Engineer: The target is a HECT domain-containing protein from Guillardia theta.

Target sequence: MLSVFSPEEMQQKLWSDLQWDEIKLEKIVRPGPMWPEDKEQINWLRKEMLAMDMPQRRAFIKFVTASVCMPPEENPIIVHPQVTSRKDMEDWDRKLPTCRTCANYLYLPPYSSHLILQERLGKAIWEEHIAFD

Starting binder: SSELEREIRLARLLIRSLERRLRRHRREFRNFQQYVREYAEDDDDDDEDDEEMRQWSKQELRDHYRDMIALARQLIAERLRLIRLLRALQQ

Structure prediction before any mutation:
């Protein structure tokens, strides 16, 4: 192993970084400049993140950042609206969220319900998990 | 030397990491490019807010491309470094 951290130090860092609560999530998951303030999807996203167990949290962070470590508050996850046609509202529920992992950006469709966001986000994370690099 | 061999191993690990990141970034770029294309095809859109989103999308696409080029440049630099290390090992 060529890591600068021992296995124990690495495990402690990963565990510590994924101990988020509601206050922490408001600091590390923020709306981007094009995100409408009255849209509920970022609130649903934060609720989903609170509900995740530790393996799910690791998978989510890897999905958004391509990293095993939570980003610091100075470089948070930014949530942007996904670019989609406004005329096909039902088609938004079919789109998966996507990422720009170099910037910690999550492009989130304006899903019509929390349950749909839960299912679509879970599918996107799973597909990235099984993708071979 | 054993130090040189260690540096070669580290270089190979970094190159693999950069290759994975570049493949993922290319996929992210294609996905975003497709969404921007689909959005632009909605041509009955005279709303000022839609024009702002369209301009933001174009800037985001340029930023995606810039990130991809930076990552590719890093990969090329590390591959060149590995070649120099391998040549040094043969001497």
């Amino acid at each position: 192993m060529l890591s600068v951290f021992s296995p124990e130090e690495m495990q402690q860092k990963l565990w510590s970084d994924l101990q988020w609560d509601e206050i922490k999530l408001e600091k590390i998951v923020r709306p981007g400049p094009m995100w409408p303030e009255d849209k509920e999807q970022i609130n649903w996203l934060r609720k989903e993140m609170l509900a995740m167990d530790m393996p799910q949290r690791r998978a989510f962070i890897k999905f958004v950042t391509a990293s095993v470590c939570m980003p610091p508050e100075e470089n948070p996850i930014i949530v942007h609206p996904q670019v989609t046609s406004r005329k096909d509202m039902e088609d938004w529920d079919r789109k998966l969220p996507t990422c720009r992992t170099c910037a910690n950006y999550l492009y989130l469709p304006p899903y019509s319900s929390h349950l749909i966001l839960q299912e679509r986000l879970g599918k996107a994370i799973w597909e990235e998990h099984i993708a071979f690099d | 030397s054993s130090e040189l061999e260690r540096e070669i191993r580290l270089a190979r690990l970094l190159i693999r990491s950069l290759e994975r990141r570049l493949r993922r970034h290319r996929r992210e770029f294609r996905n975003f490019q497709q969404y921007v294309r689909e959005y632009a095809e909605d041509d009955d859109d005279d709303d000022e807010d839609d024009e702002e989103m369209r301009q933001w999308s174009k800037q985001e696409l340029r930023d995606h491309y810039r990130d991809m080029i930076a990552l590719a440049r890093q990969l090329i630099a590390e591959r060149l470094r590995l070649i120099r290390l391998l040549r040094a090992l043969q001497q």

Analyst: All structures and binding outcomes here are computed predictions, not assay measurements.

Engineer: In the binder's first helix, Tyr35 rests against target Gln82, Val83 and Lys95. What does Y35H do?

Analyst: It outperforms the start by a wide margin in silico and becomes the working design. Histidine keeps Gln82 and Val83 but leaves Lys95, while binder Trp56 gains contact with Val83. The smaller ring may let both helices settle around that valine.

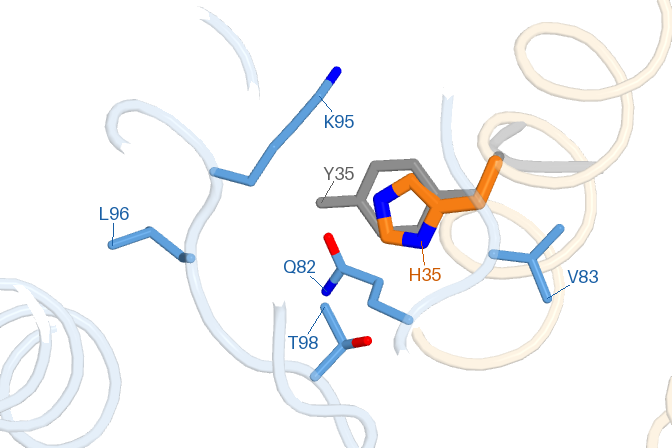
Y35H near target Gln82, Val83 and Lys95, with the old side chain gray, the new one orange and target residues blue. In every panel, a dashed line is a polar contact in that particular model; the text follows the consensus of the predictions, so the two can differ.

Engineer: What about R27S, E38D, D44E and D67E? Arg27, Glu38 and Asp67 form salt bridges with target Glu128, Lys95 and Arg100, respectively, and Asp44 touches Lys87.

Analyst: This mutant is inferior by the score. Glu67 keeps its bridge, but the shorter Ser27 and Asp38 lose theirs, and Glu44 leaves Lys87. The lost charge pairs are plausible causes, though no mutation is isolated.

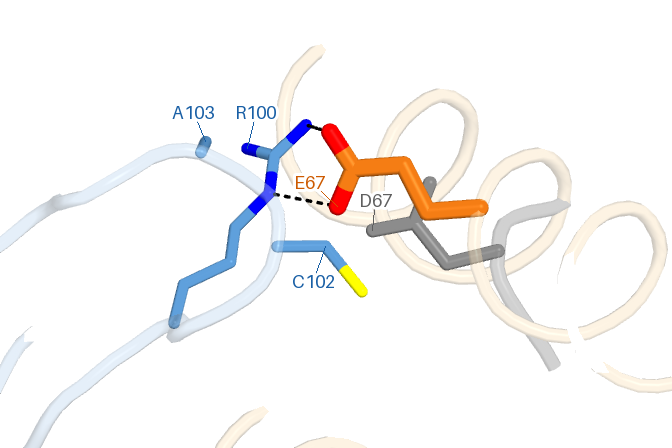
D67E beside target Arg100, Cys102 and Ala103.

Engineer: And D44N with D67Q, which neutralize the acids facing target Lys87 and Arg100?

Analyst: The pair underperforms in silico. Asn44 has no stable partner, and Gln67 offers Arg100 a hydrogen bond in place of a salt bridge. These basic target residues may prefer a charged partner.

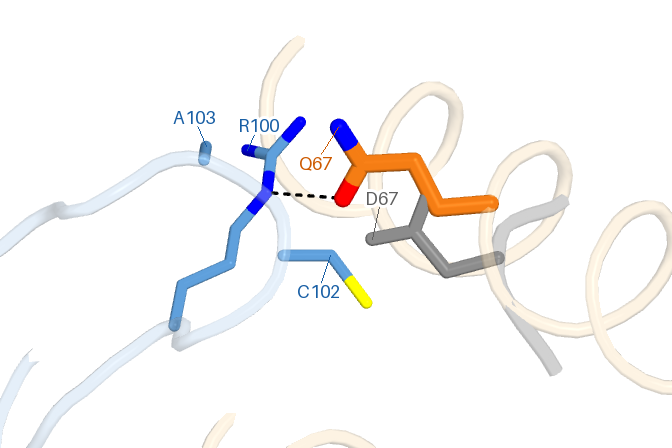
D67Q with target Arg100, Cys102 and Ala103.

Engineer: Take R24L, R27M, E28K and F32W. Both arginines pair with target Glu128, Glu28 hydrogen-bonds to Thr101, and Phe32 lies against Val83 and Tyr107.

Analyst: The mutant is far inferior by the score, with no reliable binding arrangement to read contacts from. Putting lysine near target Arg100, removing Glu128's partners or enlarging the ring at 32 could each contribute.

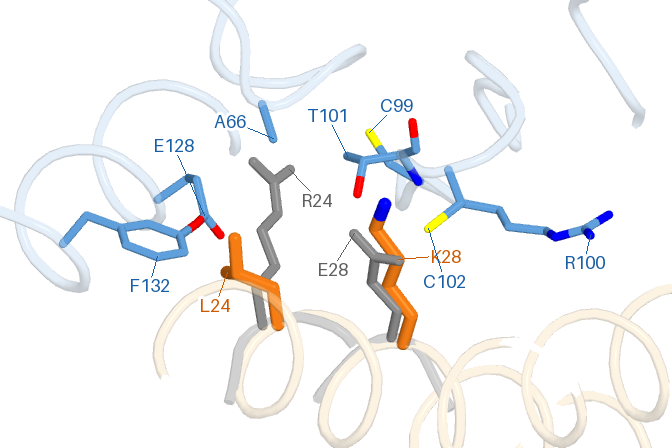
R24L and E28K overlaid on the working design's pose, near target Arg100, Thr101 and Glu128.

Engineer: How do R20Y, Y39F and W56F fare? Arg20 grazes target Phe132, Tyr39 contacts Val83, Thr84 and Arg86, and Trp56 sits among Met34, His80, Val83 and Tyr107.

Analyst: They outperform the working design in silico and are carried forward. Tyr20 lies against target Lys62 and Ala66 and hydrogen-bonds to Glu128. Phe39 gives up Arg86, while Phe56 keeps the tryptophan's partners. The added surface at 20 may help, but the mutations share the credit.

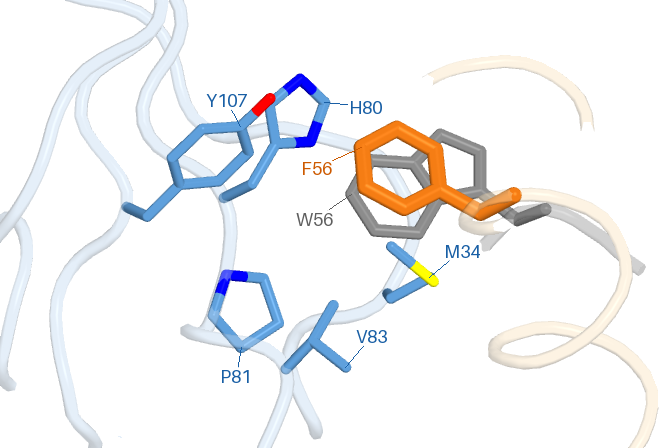
W56F among target Met34, His80, Val83 and Tyr107.

Engineer: Consider F32G, D49E, R66Q and D67F. Phe32 covers target Val83 and Tyr107, Asp49 brushes Arg86, and Arg66 and Asp67 both neighbor Arg100.

Analyst: This mutant underperforms severely in silico, and its placement on the target is uncertain. Glycine removes a hydrophobic ring and tends to destabilize helices, and Phe67 cannot form a salt bridge. Either might outweigh any relief of the repulsion between binder Arg66 and target Arg100.

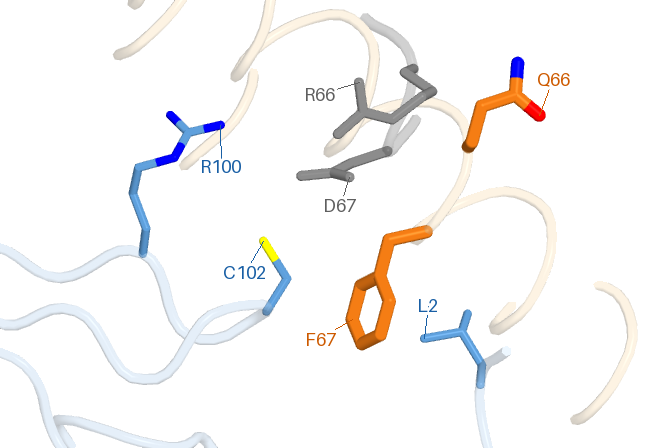
D67F and R66Q near target Arg100 and Cys102.

Engineer: What happens with E28N and D63G? Glu28 touches target Cys99 and Arg100 and hydrogen-bonds to Thr101, and Asp63 pairs with Arg100.

Analyst: The result is superior by the score and becomes the working design. Asn28 hydrogen-bonds to the backbone of target Cys99, and Gly63 uses its own backbone to bond with Arg100. Smaller residues may fit this target strand more closely, making up for the lost salt bridge.

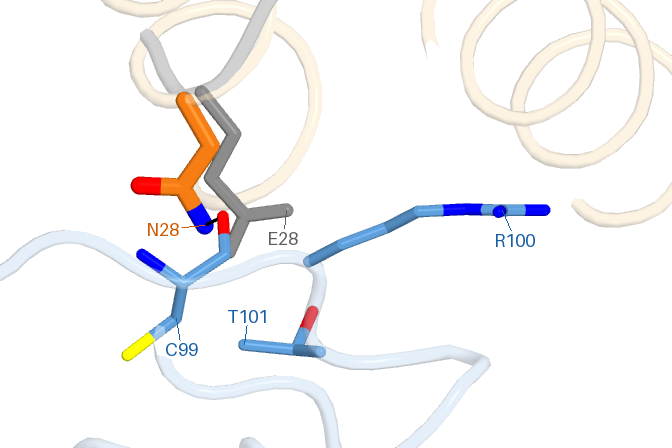
E28N beside target Cys99, Arg100 and Thr101.

Engineer: Then L10I, N28H, F32A and F39L? Leu10 has no regular partner, Asn28 bonds to target Cys99, and both phenylalanines touch Val83.

Analyst: They underperform heavily in silico. His28 keeps the backbone bond and adds one to target Glu128, but Ala32 loses contact and Leu39 retains only Thr84. Binder His35 also leaves Val83, so stripping the packing around that valine is the likeliest cost.

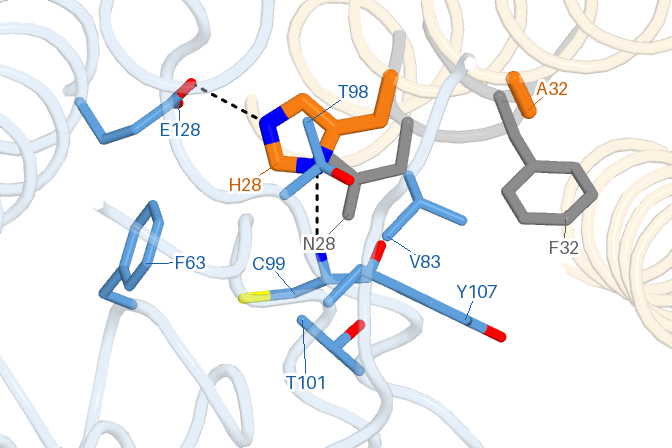
N28H and F32A with target Val83, Cys99, Tyr107 and Glu128.

Engineer: What of R9Q and D49E? Arg9 makes no lasting target contact, and Asp49 pairs with target Arg86.

Analyst: The mutant is level by the score, so the working design stays. Gln9 remains unengaged and Glu49 keeps the salt bridge, suggesting that either acid can reach the flexible arginine.

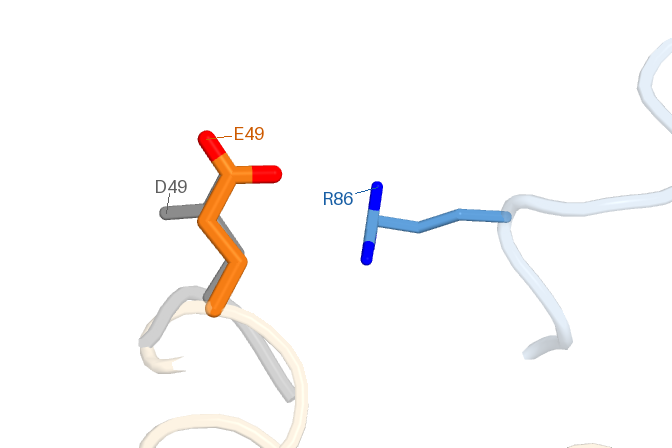
D49E next to target Arg86.

Engineer: On the second helix, Asp67 pairs with target Arg100, and both it and Leu71 touch Cys102. How about D67R with L71Y?

Analyst: That is much inferior by the score, and no dependable complex emerges. Arg67 would face a like charge, and the bulkier Tyr71 might crowd target Cys102.

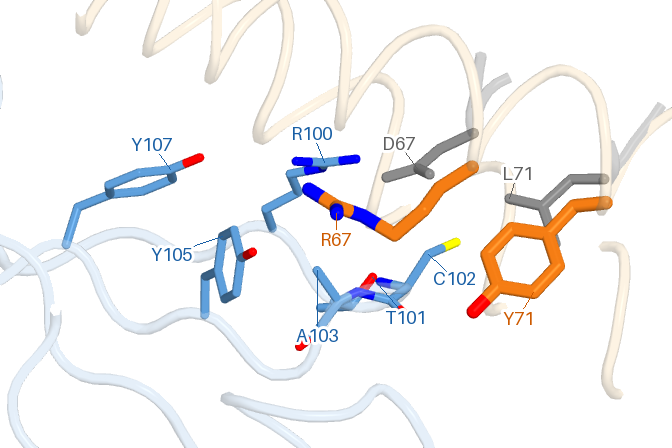
D67R and L71Y superimposed on the working design's pose, near target Arg100 and Cys102.

Engineer: Take R24V, D43A, D49E and H64F. Arg24 pairs with target Glu128 and bonds to the backbone of Lys62 and Phe63. Asp43 is unengaged, Asp49 pairs with Arg86, and His64 rests on Arg100 and Tyr107.

Analyst: This mutant outperforms the working design in silico and replaces it. Val24 trades the arginine's polar network for packing against target Phe132. Ala43 stays unengaged, while Glu49 and Phe64 keep their predecessors' partners. Since D49E appeared in a neutral mutant, better hydrophobic packing at 24 or 64 is a reasonable guess.

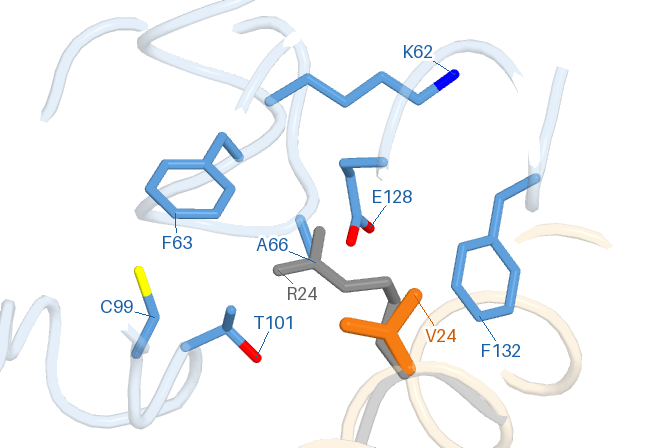
R24V among target Lys62, Phe63, Glu128 and Phe132.

Engineer: And R27K alone? Arg27 pairs with target Glu128 and leans on Phe132.

Analyst: It performs about equally in silico and is not adopted. Lysine keeps both interactions, so a long, positive side chain seems sufficient.

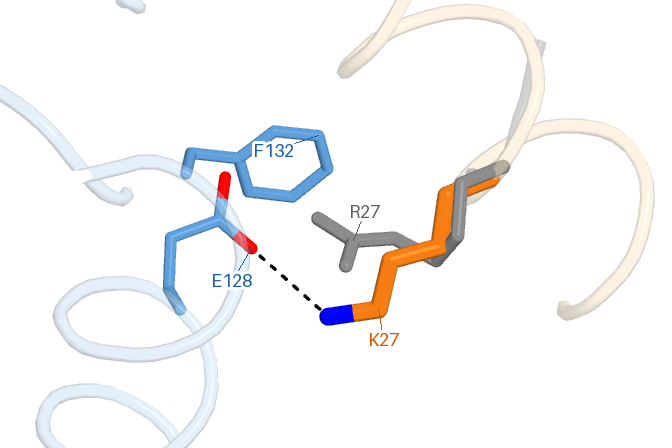
R27K with target Glu128 and Phe132.

Engineer: What about H35F, D47E and F56N? His35 hydrogen-bonds to target Gln82, Asp47 pairs with Arg86, and Phe56 nestles among Met34, His80, Val83 and Tyr107.

Analyst: The mutant underperforms drastically in silico, with no trustworthy docking position. Phe35 cannot make histidine's hydrogen bond, and Asn56 puts a small polar group in a largely hydrophobic site. Both are suspects, though neither is isolated.

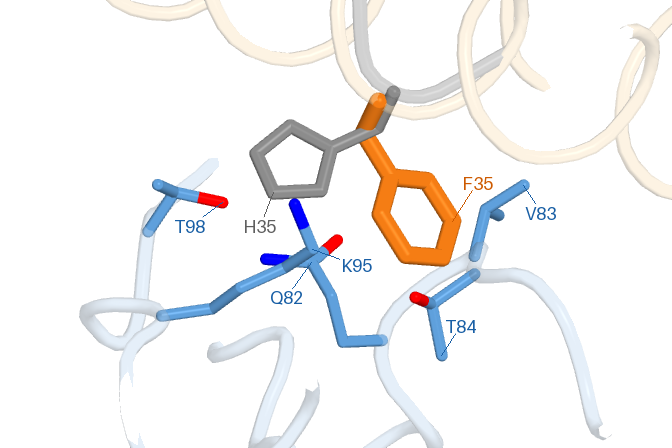
H35F placed on the working design's pose, near target Gln82 and Val83.

Engineer: How do V36L, E49Q and E60F compare? Val36 skims target Val83, and Glu49 pairs with Arg86. Glu60 pairs with Arg100, touches Tyr105 and hydrogen-bonds to Tyr107.

Analyst: By the score, they are greatly inferior. Leu36 still only skims Val83, and Gln49 hydrogen-bonds to Arg86 without the charge pairing. Phe60 meets target His80, Tyr105 and Tyr107, but that packing probably cannot replace the glutamate's polar bonds.

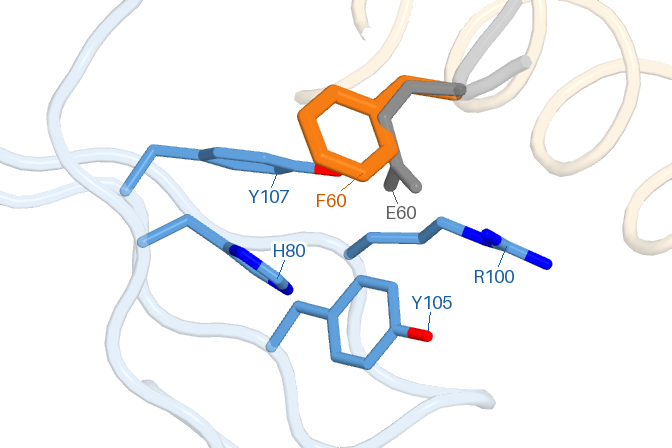
E60F among target His80, Arg100, Tyr105 and Tyr107.

Engineer: And E38P, E49I and R66S? The glutamates pair with target Lys95 and Arg86, while Arg66 sits near Arg100.

Analyst: This combination underperforms in silico. Both salt bridges disappear, Ser66 has no steady partner, and binder Phe32 and His35 lose target Val83. Proline may distort the first helix, adding to the cost of the missing acids.

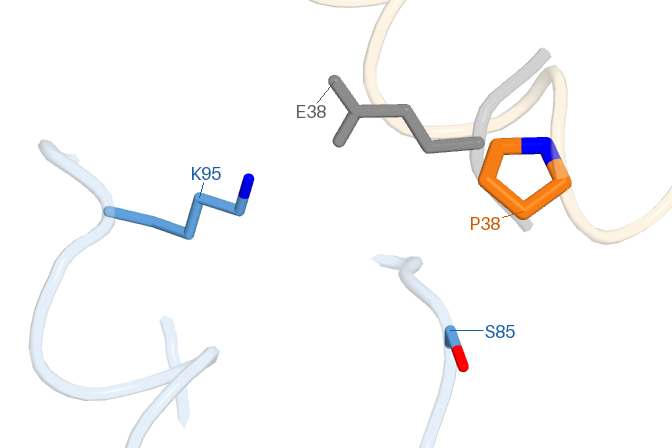
E38P near target Ser85 and Lys95.

Engineer: Arg23 makes only glancing contact with target Phe132. What does R23V do?

Analyst: The score is essentially unchanged, and the working design stands. Val23 packs against Phe132, and the contacts don't explain why that brings no gain.

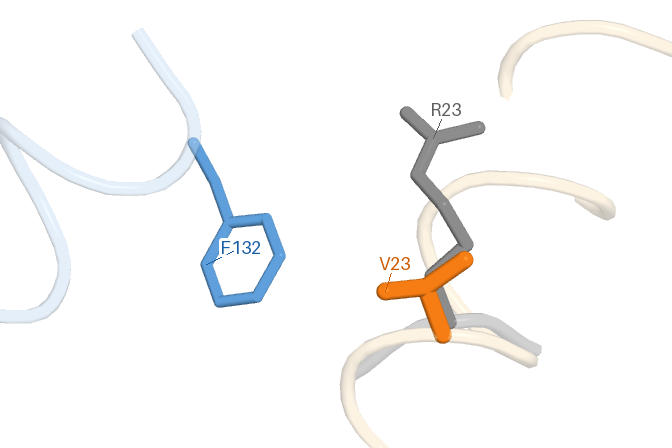
R23V beside target Phe132.

Engineer: Which design is best overall?

Analyst: The one carrying R20Y, R24V, E28N, Y35H, Y39F, D43A, D49E, W56F, D63G and H64F. It far outperforms the start in silico, with a confidently predicted interface.

Final sequence: SSELEREIRLARLLIRSLEYRLRVHRRNFRNFQQHVREFAEDADDDDEEDEEMRQFSKQELRGFYRDMIALARQLIAERLRLIRLLRALQQ

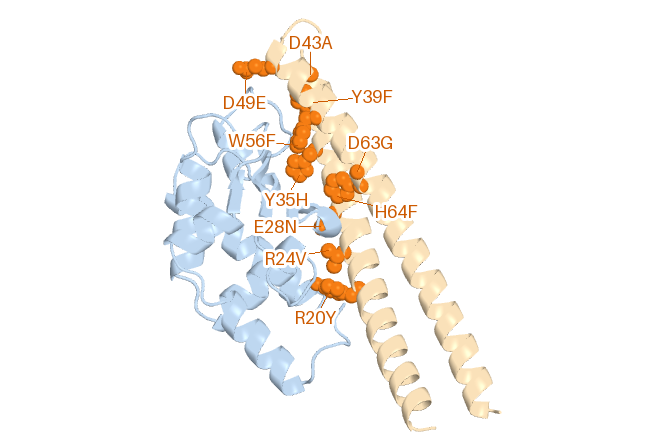
The final complex, with the target pale blue, the binder pale orange and side chains that differ from the start as orange spheres.

Engineer: What does this target want from a binder?

Analyst: The predictions favor aromatic packing around target Val83 and Tyr107, supplied by binder Phe32, Phe39, Phe56 and Phe64. Histidine at 35, beside target Gln82, is the one gain traced to a single mutation.

Around that core, they favor acids facing the target's basic residues: binder Glu38 for Lys95, positions 47, 49 and 50 for Arg86, and Glu60 and Asp67 for Arg100. The top design also uses compact residues at 28 and 63 along the target's Cys99 and Arg100 strand. Near target Phe132, it places Tyr20 and Val24, with a long positive side chain at 27 reaching Glu128.

The predictions argue against small or polar replacements at 32 and 56, proline at 38, removing the acids at 49 or 60, and adding positive charge near target Arg100. Every mutant that replaces Phe32 or Asp67 falls behind, although those mutations always come with others, so their individual roles remain inferences.